Client: The target is a methyltransferase from the FCB group, possibly a single domain of it: MSTHPNPTGISNDGWKRVADDLTDAVRRVVAAIPEGTVATYGQIAEHVGIGPRQVGWALRHIPPGRQCPWHRVVNAQGRISEHGGEDRQRRLEAEGVEFDAHDRIDLEVFGLDLWEIDEGP

The starting minibinder is: PTEEQFELYHSIFIAIVLMLDEITDEEIDRFERIYERYLNGSEEEKEEIAEEMREFLSYILEKYGISADLN

Modelled complex:
């Protein structure tokens, strides 16, 4: 039986594995955000080694069976996205996170310190 | 099967977006619209939409010089 490798392309299973590995890297960082805190797309991106746009994209495509607390991910101004915003705000408030009069979270108070995320290599 | 093919197309595009910073916002928006239509479509509509995604993905692969088997 031939064991000839396919030298020019990624197999169908290979593409799924690439997508899953990168998405899972984002999921793992988000899963480490403690209750009562938030992190920005930029902080997650720095830890994973991709861009903040790619983080947002990855979060939208996490499979249903592999959910993470992505409601704790906010933009650089401390705002949550409008998509699903009332539910996410209620969840964050239940965790003790406060929104100001402009619907912003004070990242100095509630923001995750990057030095406290310890995923290991 | 059309579902397996669409999952492949979806996986390829996700991987490309995550690996290739040159993908434009317009290209991402187009992918998202096709994907959303697929999820909301009847079983008959899904076959047509999957072919539309294949054609879009073929365009992306050619534009960015990426090799992938879409079959």
């Amino acid at each position: 039986m031939s064991t000839h490798p396919n030298p020019t392309g990624i197999s169908n299973d290979g593409w799924k594995r690439v997508a899953d590995d990168l998405t899972d890297a984002v999921r793992r960082v988000v899963a480490a955000i403690p209750e009562g805190t938030v992190a920005t797309y930029g902080q997650i991106a720095e830890h994973v080694g991709i861009g903040p746009r790619q983080v947002g994209w990855a979060l939208r495509h996490i499979p249903p069976g592999r959910q993470c607390p992505w409601h704790r991910v906010v933009n650089a101004q401390g705002r949550i996205s409008e998509h699903g915003g009332e539910d996410r705000q209620r969840r964050l408030e239940a965790e003790g996170v406060e929104f100001d009069a402009h619907d912003r979270i004070d990242l100095e108070v509630f923001g995750l310190d990057l030095w406290e995320i310890d995923e290991g290599p | 099967p059309t579902e397996e093919q669409f999952e492949l197309y979806h996986s390829i595009f996700i991987a490309i977006v995550l690996m290739l910073d040159e993908i434009t916002d317009e290209e991402i928006d187009r992918f998202e619209r096709i994907y959303e239509r697929y999820l909301n479509g009847s079983e008959e509509e899904k076959e047509e939409i999957a072919e539309e995604m294949r054609e879009f993905l073929s365009y992306i692969l050619e534009k960015y010089g990426i090799s992938a088997d879409l079959n």

Consultant: All structures and binding effects here are computed, not measured.

Client: Binder Tyr35, in helix 2, only grazes target His61. Is Y35N worth pursuing?

Consultant: Not for binding, which is predicted to be about unchanged. Asn35 makes no lasting contact, so the ring seems dispensable. The start remains the working design.

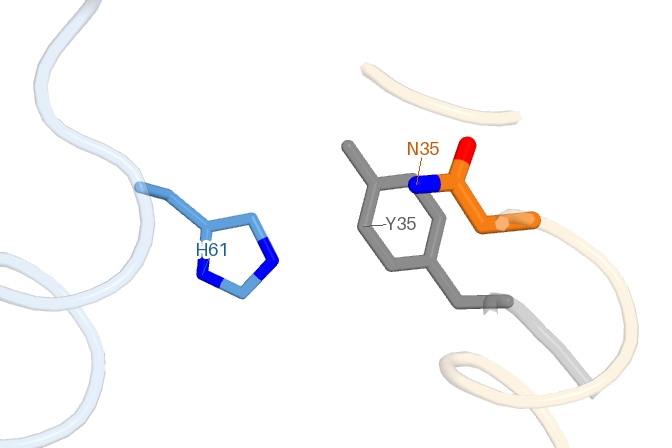
Y35N beside target His61, with old side chains gray, new ones orange and target residues blue. Only one of the repeated predictions is pictured each time, with dashes for its possible hydrogen bonds; the description keeps to bonds found in a majority of the models.

Client: In binder helix 1, Ala15 rests against target Trp15, Val18 and Ala19, and Leu18 against target Leu22, Gln54 and Trp57. Are A15R and L18I likely to hurt?

Consultant: Yes, predicted binding falls sharply, with no reliable placement of the binder. Arginine may crowd a nonpolar patch, or isoleucine's branching may fit poorly.

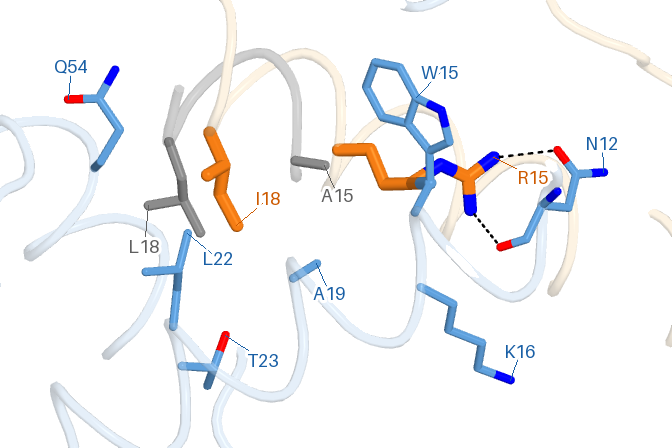
A15R and L18I near target Trp15, Ala19, Leu22 and Gln54.

Client: Binder Phe31 leans on target Trp57, and loop residue Asp69 brushes target Asn12. With F31K and D69Y, does the design keep, gain or lose binding?

Consultant: It likely loses binding, and its position becomes uncertain. Trading aromatic packing for a charge could be responsible, though Tyr69 may contribute.

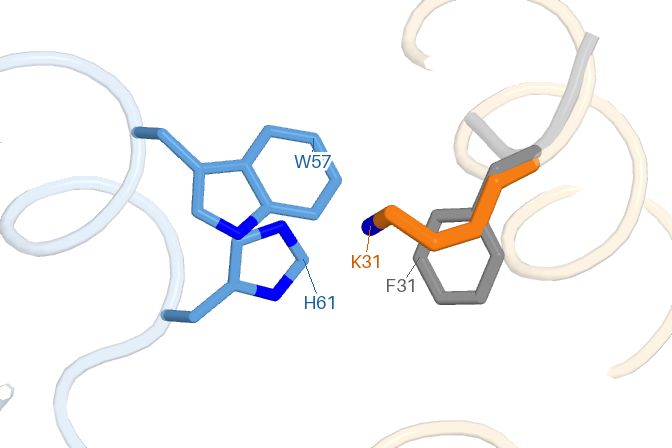
F31K, overlaid on the earlier pose, near target Trp57 and His61.

Client: Binder Ala15 and loop residue Ile66 both touch target Trp15. Are A15M and I66W expected to enhance or reduce affinity?

Consultant: They are expected to reduce it, and no dependable pose emerges. Both stay nonpolar but grow, so crowding is plausible.

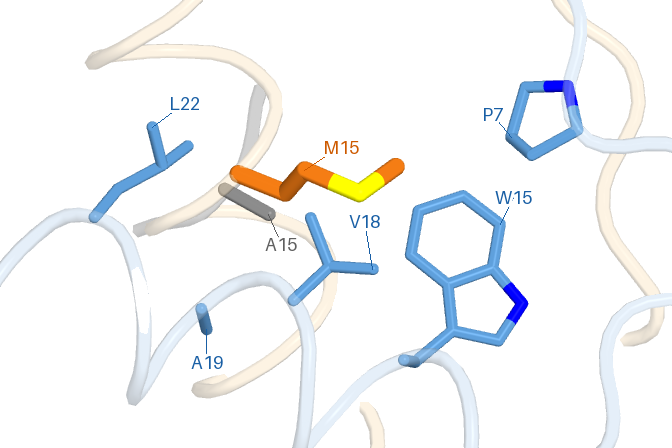
A15M near target Trp15, Val18 and Ala19.

Client: The backbone of binder loop residue Ile23 hydrogen-bonds to target Arg53. Binder Glu32 touches target Trp57 and forms a salt bridge with target Arg60. After I23D and E32Y, how well does it bind?

Consultant: Probably less well, with no clear docking. Tyrosine cannot form that salt bridge, and aspartate may unsettle the loop.

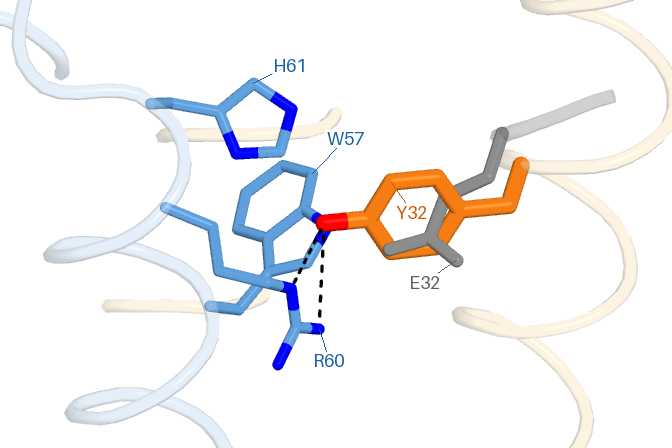
E32Y near target Trp57, Arg60 and His61.

Client: Is A15E alone, against target Trp15, Val18 and Ala19, worth pursuing?

Consultant: No, it is predicted to bind worse, without a settled pose. Arginine, methionine and glutamate differ in charge but all outsize alanine, suggesting limited room. Only glutamate is tested alone.

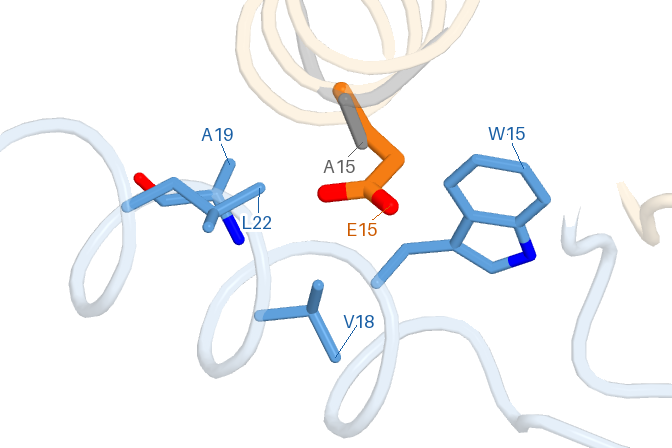
A15E near target Trp15, Val18, Ala19 and Leu22.

Client: Binder Leu18 sits against target Leu22, Gln54 and Trp57, while terminal Asn71 skims target Asn12. Would L18H with N71I harm the interaction?

Consultant: Yes, it likely would, and the pose is unresolved. A polar ring may suit leucine's largely greasy site poorly, though the edits aren't separated.

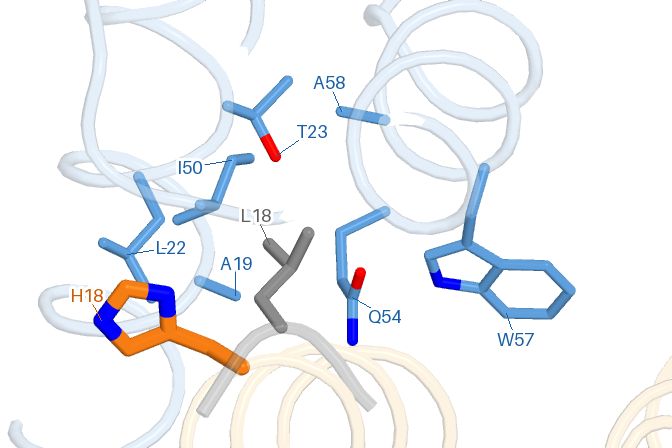
L18H, overlaid on the earlier pose, near target Leu22, Gln54 and Trp57.

Client: Binder Val17 touches target Trp57 and bonds through its backbone to target Gln54, while Glu32 pairs with target Arg60. Do V17L and E32D keep, gain or lose binding?

Consultant: They likely keep it. Leu17 preserves valine's contacts. The shorter Asp32 still touches target Trp57 but drops the salt bridge, and binder Phe13, Ile14 and Leu18 leave that tryptophan. The contacts don't explain why this costs so little. We stay with the start.

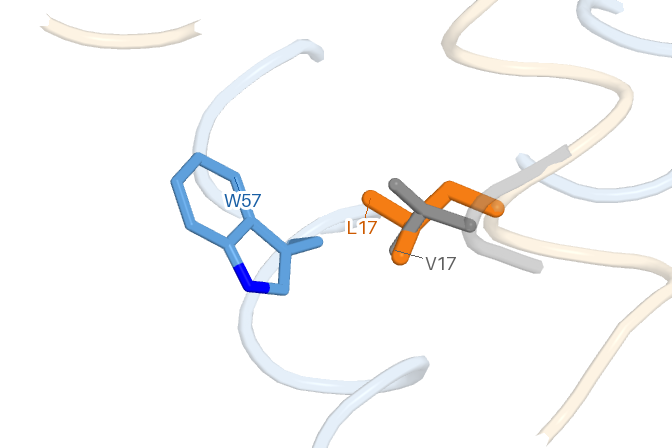
V17L beside target Trp57.

Client: Binder Ile14 contacts target Ala19, Trp57 and His61, and Glu32 contacts target Trp57 and Arg60. Should I14T with E32Q raise or lower affinity?

Consultant: They are expected to raise it. Thr14 stays against target Ala19 and hydrogen-bonds to Trp57. Gln32 lies against target Trp57 and Arg60 and hydrogen-bonds to His61. Either new bond could help. This becomes the working design.

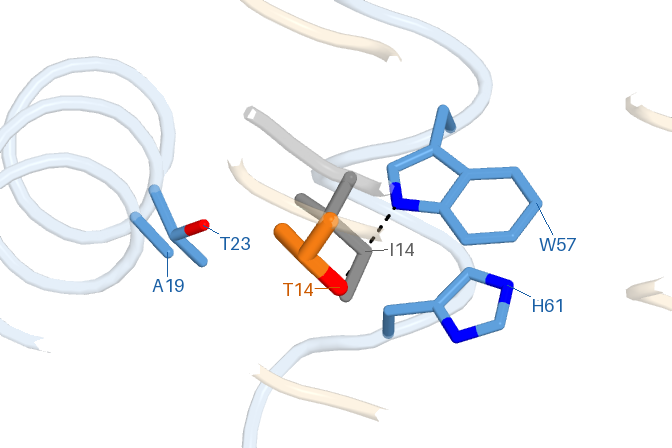
I14T near target Ala19, Trp57 and His61.

Client: Binder Ile23 now has no stable contact, and Ile28, in helix 2, touches target Arg53 and Trp57. How does it bind after I23V and I28M?

Consultant: Probably far better. Val23's backbone bonds to target Arg53, and Met28 touches only target Trp57. Binder Leu18 gains a backbone bond to target Gln54 and packing with Ala58, and binder Leu8 reaches target Trp15. A smaller loop residue and flexible methionine may let the helices settle better. Both edits carry forward.

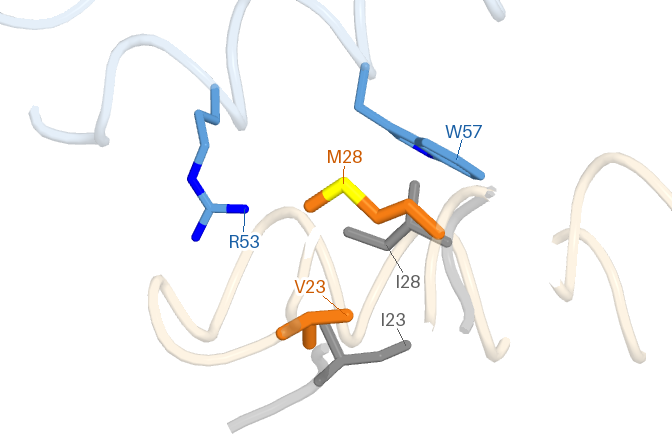
I23V and I28M near target Arg53 and Trp57.

Client: Binder Gln32 now just hydrogen-bonds to target His61. Is the reversal Q32E worth pursuing?

Consultant: Yes, it is predicted to bind better. Glu32 keeps that bond, touches target Trp57 and restores the salt bridge to Arg60, the likely source of the gain. It also hints that Thr14 drove the earlier improvement. Glu32 joins the working design.

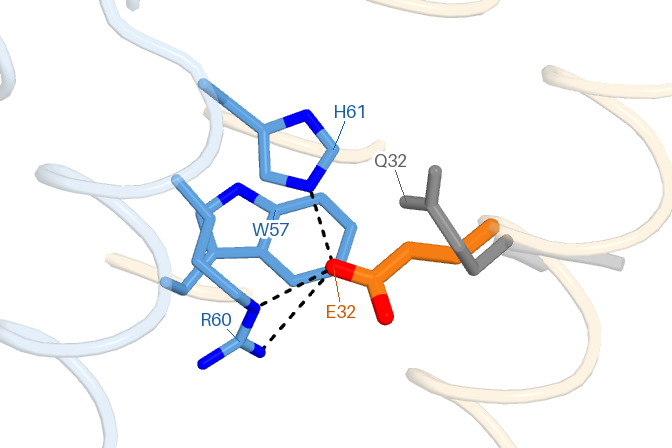
Q32E near target Trp57, Arg60 and His61.

Client: Binder Ile12 rests on target Trp15, and Val17 on target Trp57. Are I12F and V17A likely to hurt?

Consultant: Yes, severely, by prediction. Phe12 still meets target Trp15, but binder Met19 no longer does. Ala17 keeps its backbone bond to target Gln54 yet misses Trp57, and binder Leu18 loses its bond to Gln54. Added bulk at one site or a gap at the other could explain it.

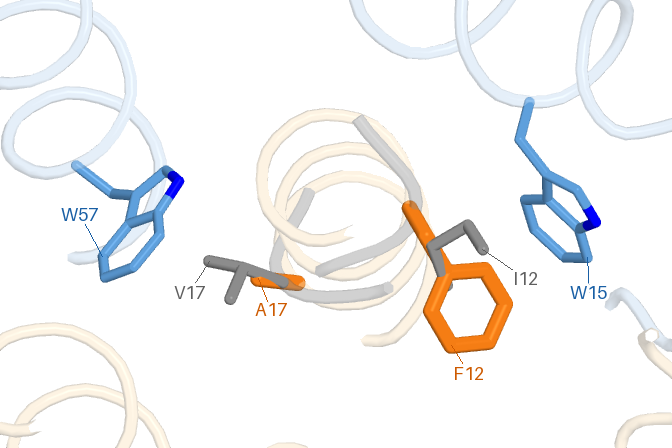
I12F and V17A near target Trp15 and Trp57.

Client: Binder Asp69 only brushes target Asn12. Does D69N keep, gain or lose binding?

Consultant: It likely keeps it. Asn69 is equally peripheral, so the charge seems unimportant, although binder Met19 slips off target Trp15. The working design stands.

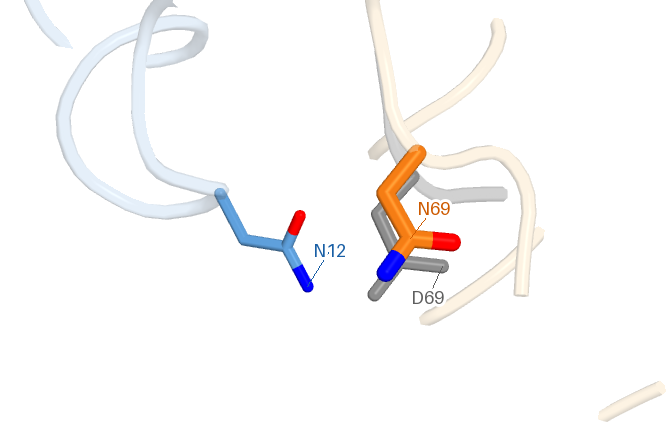
D69N beside target Asn12.

Client: Binder Met28 touches target Trp57, and Glu32 engages target Trp57, Arg60 and His61. Do M28I and E32D enhance or reduce affinity?

Consultant: A large reduction is expected. Ile28 contacts target Arg53 and Trp57, while Asp32 keeps the salt bridge and hydrogen-bonds to target Trp57 and His61. However, binder Thr14 loses its bond to target Trp57, and binder Ser11 and Ala15 leave target Lys16 and Ala19. Helix 1 may be shifting. Asp32 was tolerated earlier, which casts suspicion on Ile28, but in a different background.

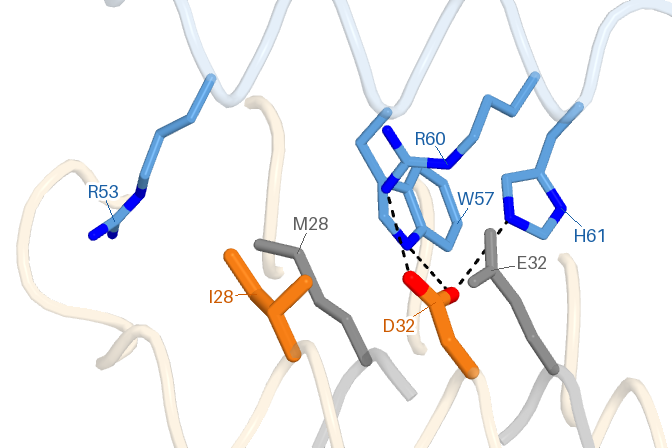
M28I and E32D near target Arg53, Trp57, Arg60 and His61.

Client: Binder Phe31 and Glu32 both lie against target Trp57, with Glu32 also bonding to target Arg60 and His61. After F31L and E32K, how well does it bind?

Consultant: Probably far less well. Both still reach target Trp57, but Lys32 puts a positive charge beside target Arg60. Repulsion is a likely cause, and losing the aromatic ring may add to it.

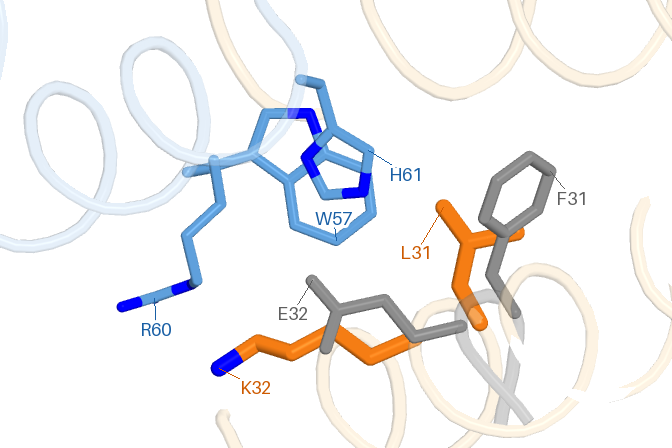
F31L and E32K near target Trp57, Arg60 and His61.

Client: Binder Ala15 faces target Trp15, Val18 and Ala19, and Val17 meets target Gln54 and Trp57. Is A15R with V17T worth pursuing?

Consultant: No, predicted binding is much worse, with no trustworthy pose. That fits crowding at position 15 again, though threonine also makes a nonpolar contact site more polar.

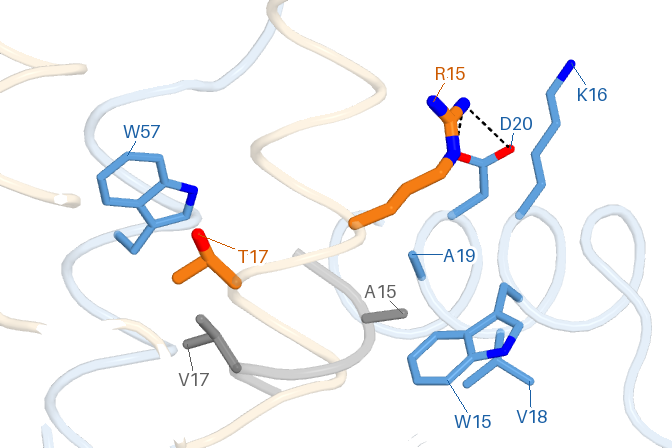
A15R and V17T near target Trp15, Val18, Ala19 and Trp57.

Client: Binder loop residue Asp21 has a salt bridge and backbone bond to target Arg53 and touches target Gln54. Phe31 rests on target Trp57. Would D21S and F31P hurt?

Consultant: Yes, a steep loss is predicted. Neither new residue holds a contact, and binder His10, Thr14 and Leu18 lose their hydrogen bonds to the target. Serine removes the charge, and proline may distort helix 2.

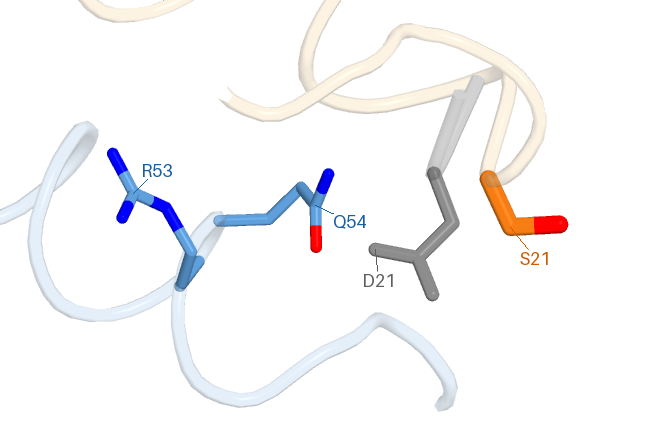
D21S near target Arg53 and Gln54.

Client: Which design is best overall?

Consultant: The one carrying I14T, I23V and I28M, with Glu32 restored. It is predicted to bind far better than the start, with a confidently modelled interface: PTEEQFELYHSIFTAIVLMLDEVTDEEMDRFERIYERYLNGSEEEKEEIAEEMREFLSYILEKYGISADLN

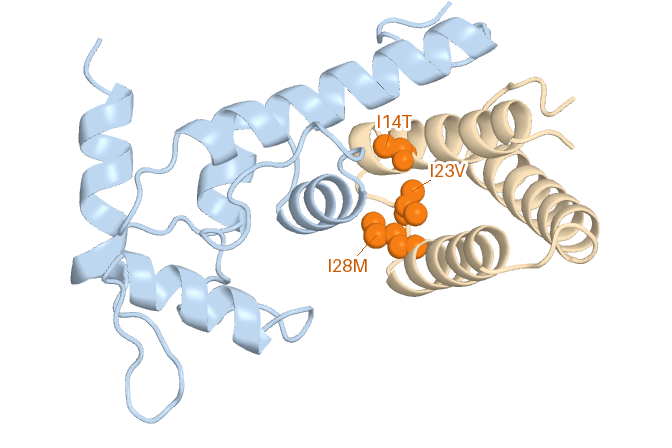
The final complex, target pale blue and binder pale orange, with side chains changed from the start as orange spheres.

Client: What does this target want from a binder?

Consultant: The predictions favor nonpolar cover for two target tryptophans. Trp15 is met by binder Ile12, Ala15, Met19, Ile66 and Ala68. Trp57 is met by binder Phe13, Val17, Leu18, Met28 and Phe31, with a hydrogen bond from Thr14.

They also favor acids opposite the target's arginines: binder Asp21 and Asp25 for Arg53, supported by Val23's backbone, and Glu32 for Arg60. Binder Glu32 and His10 both bond to target His61. Binder positions 35 and 69 appear forgiving.

Keep binder position 15 small, 17 and 18 aliphatic, and 31 aromatic. Avoid shrinking 17, a positive charge at 32, and proline in helix 2. Most of these preferences come from paired edits, so each is an inference.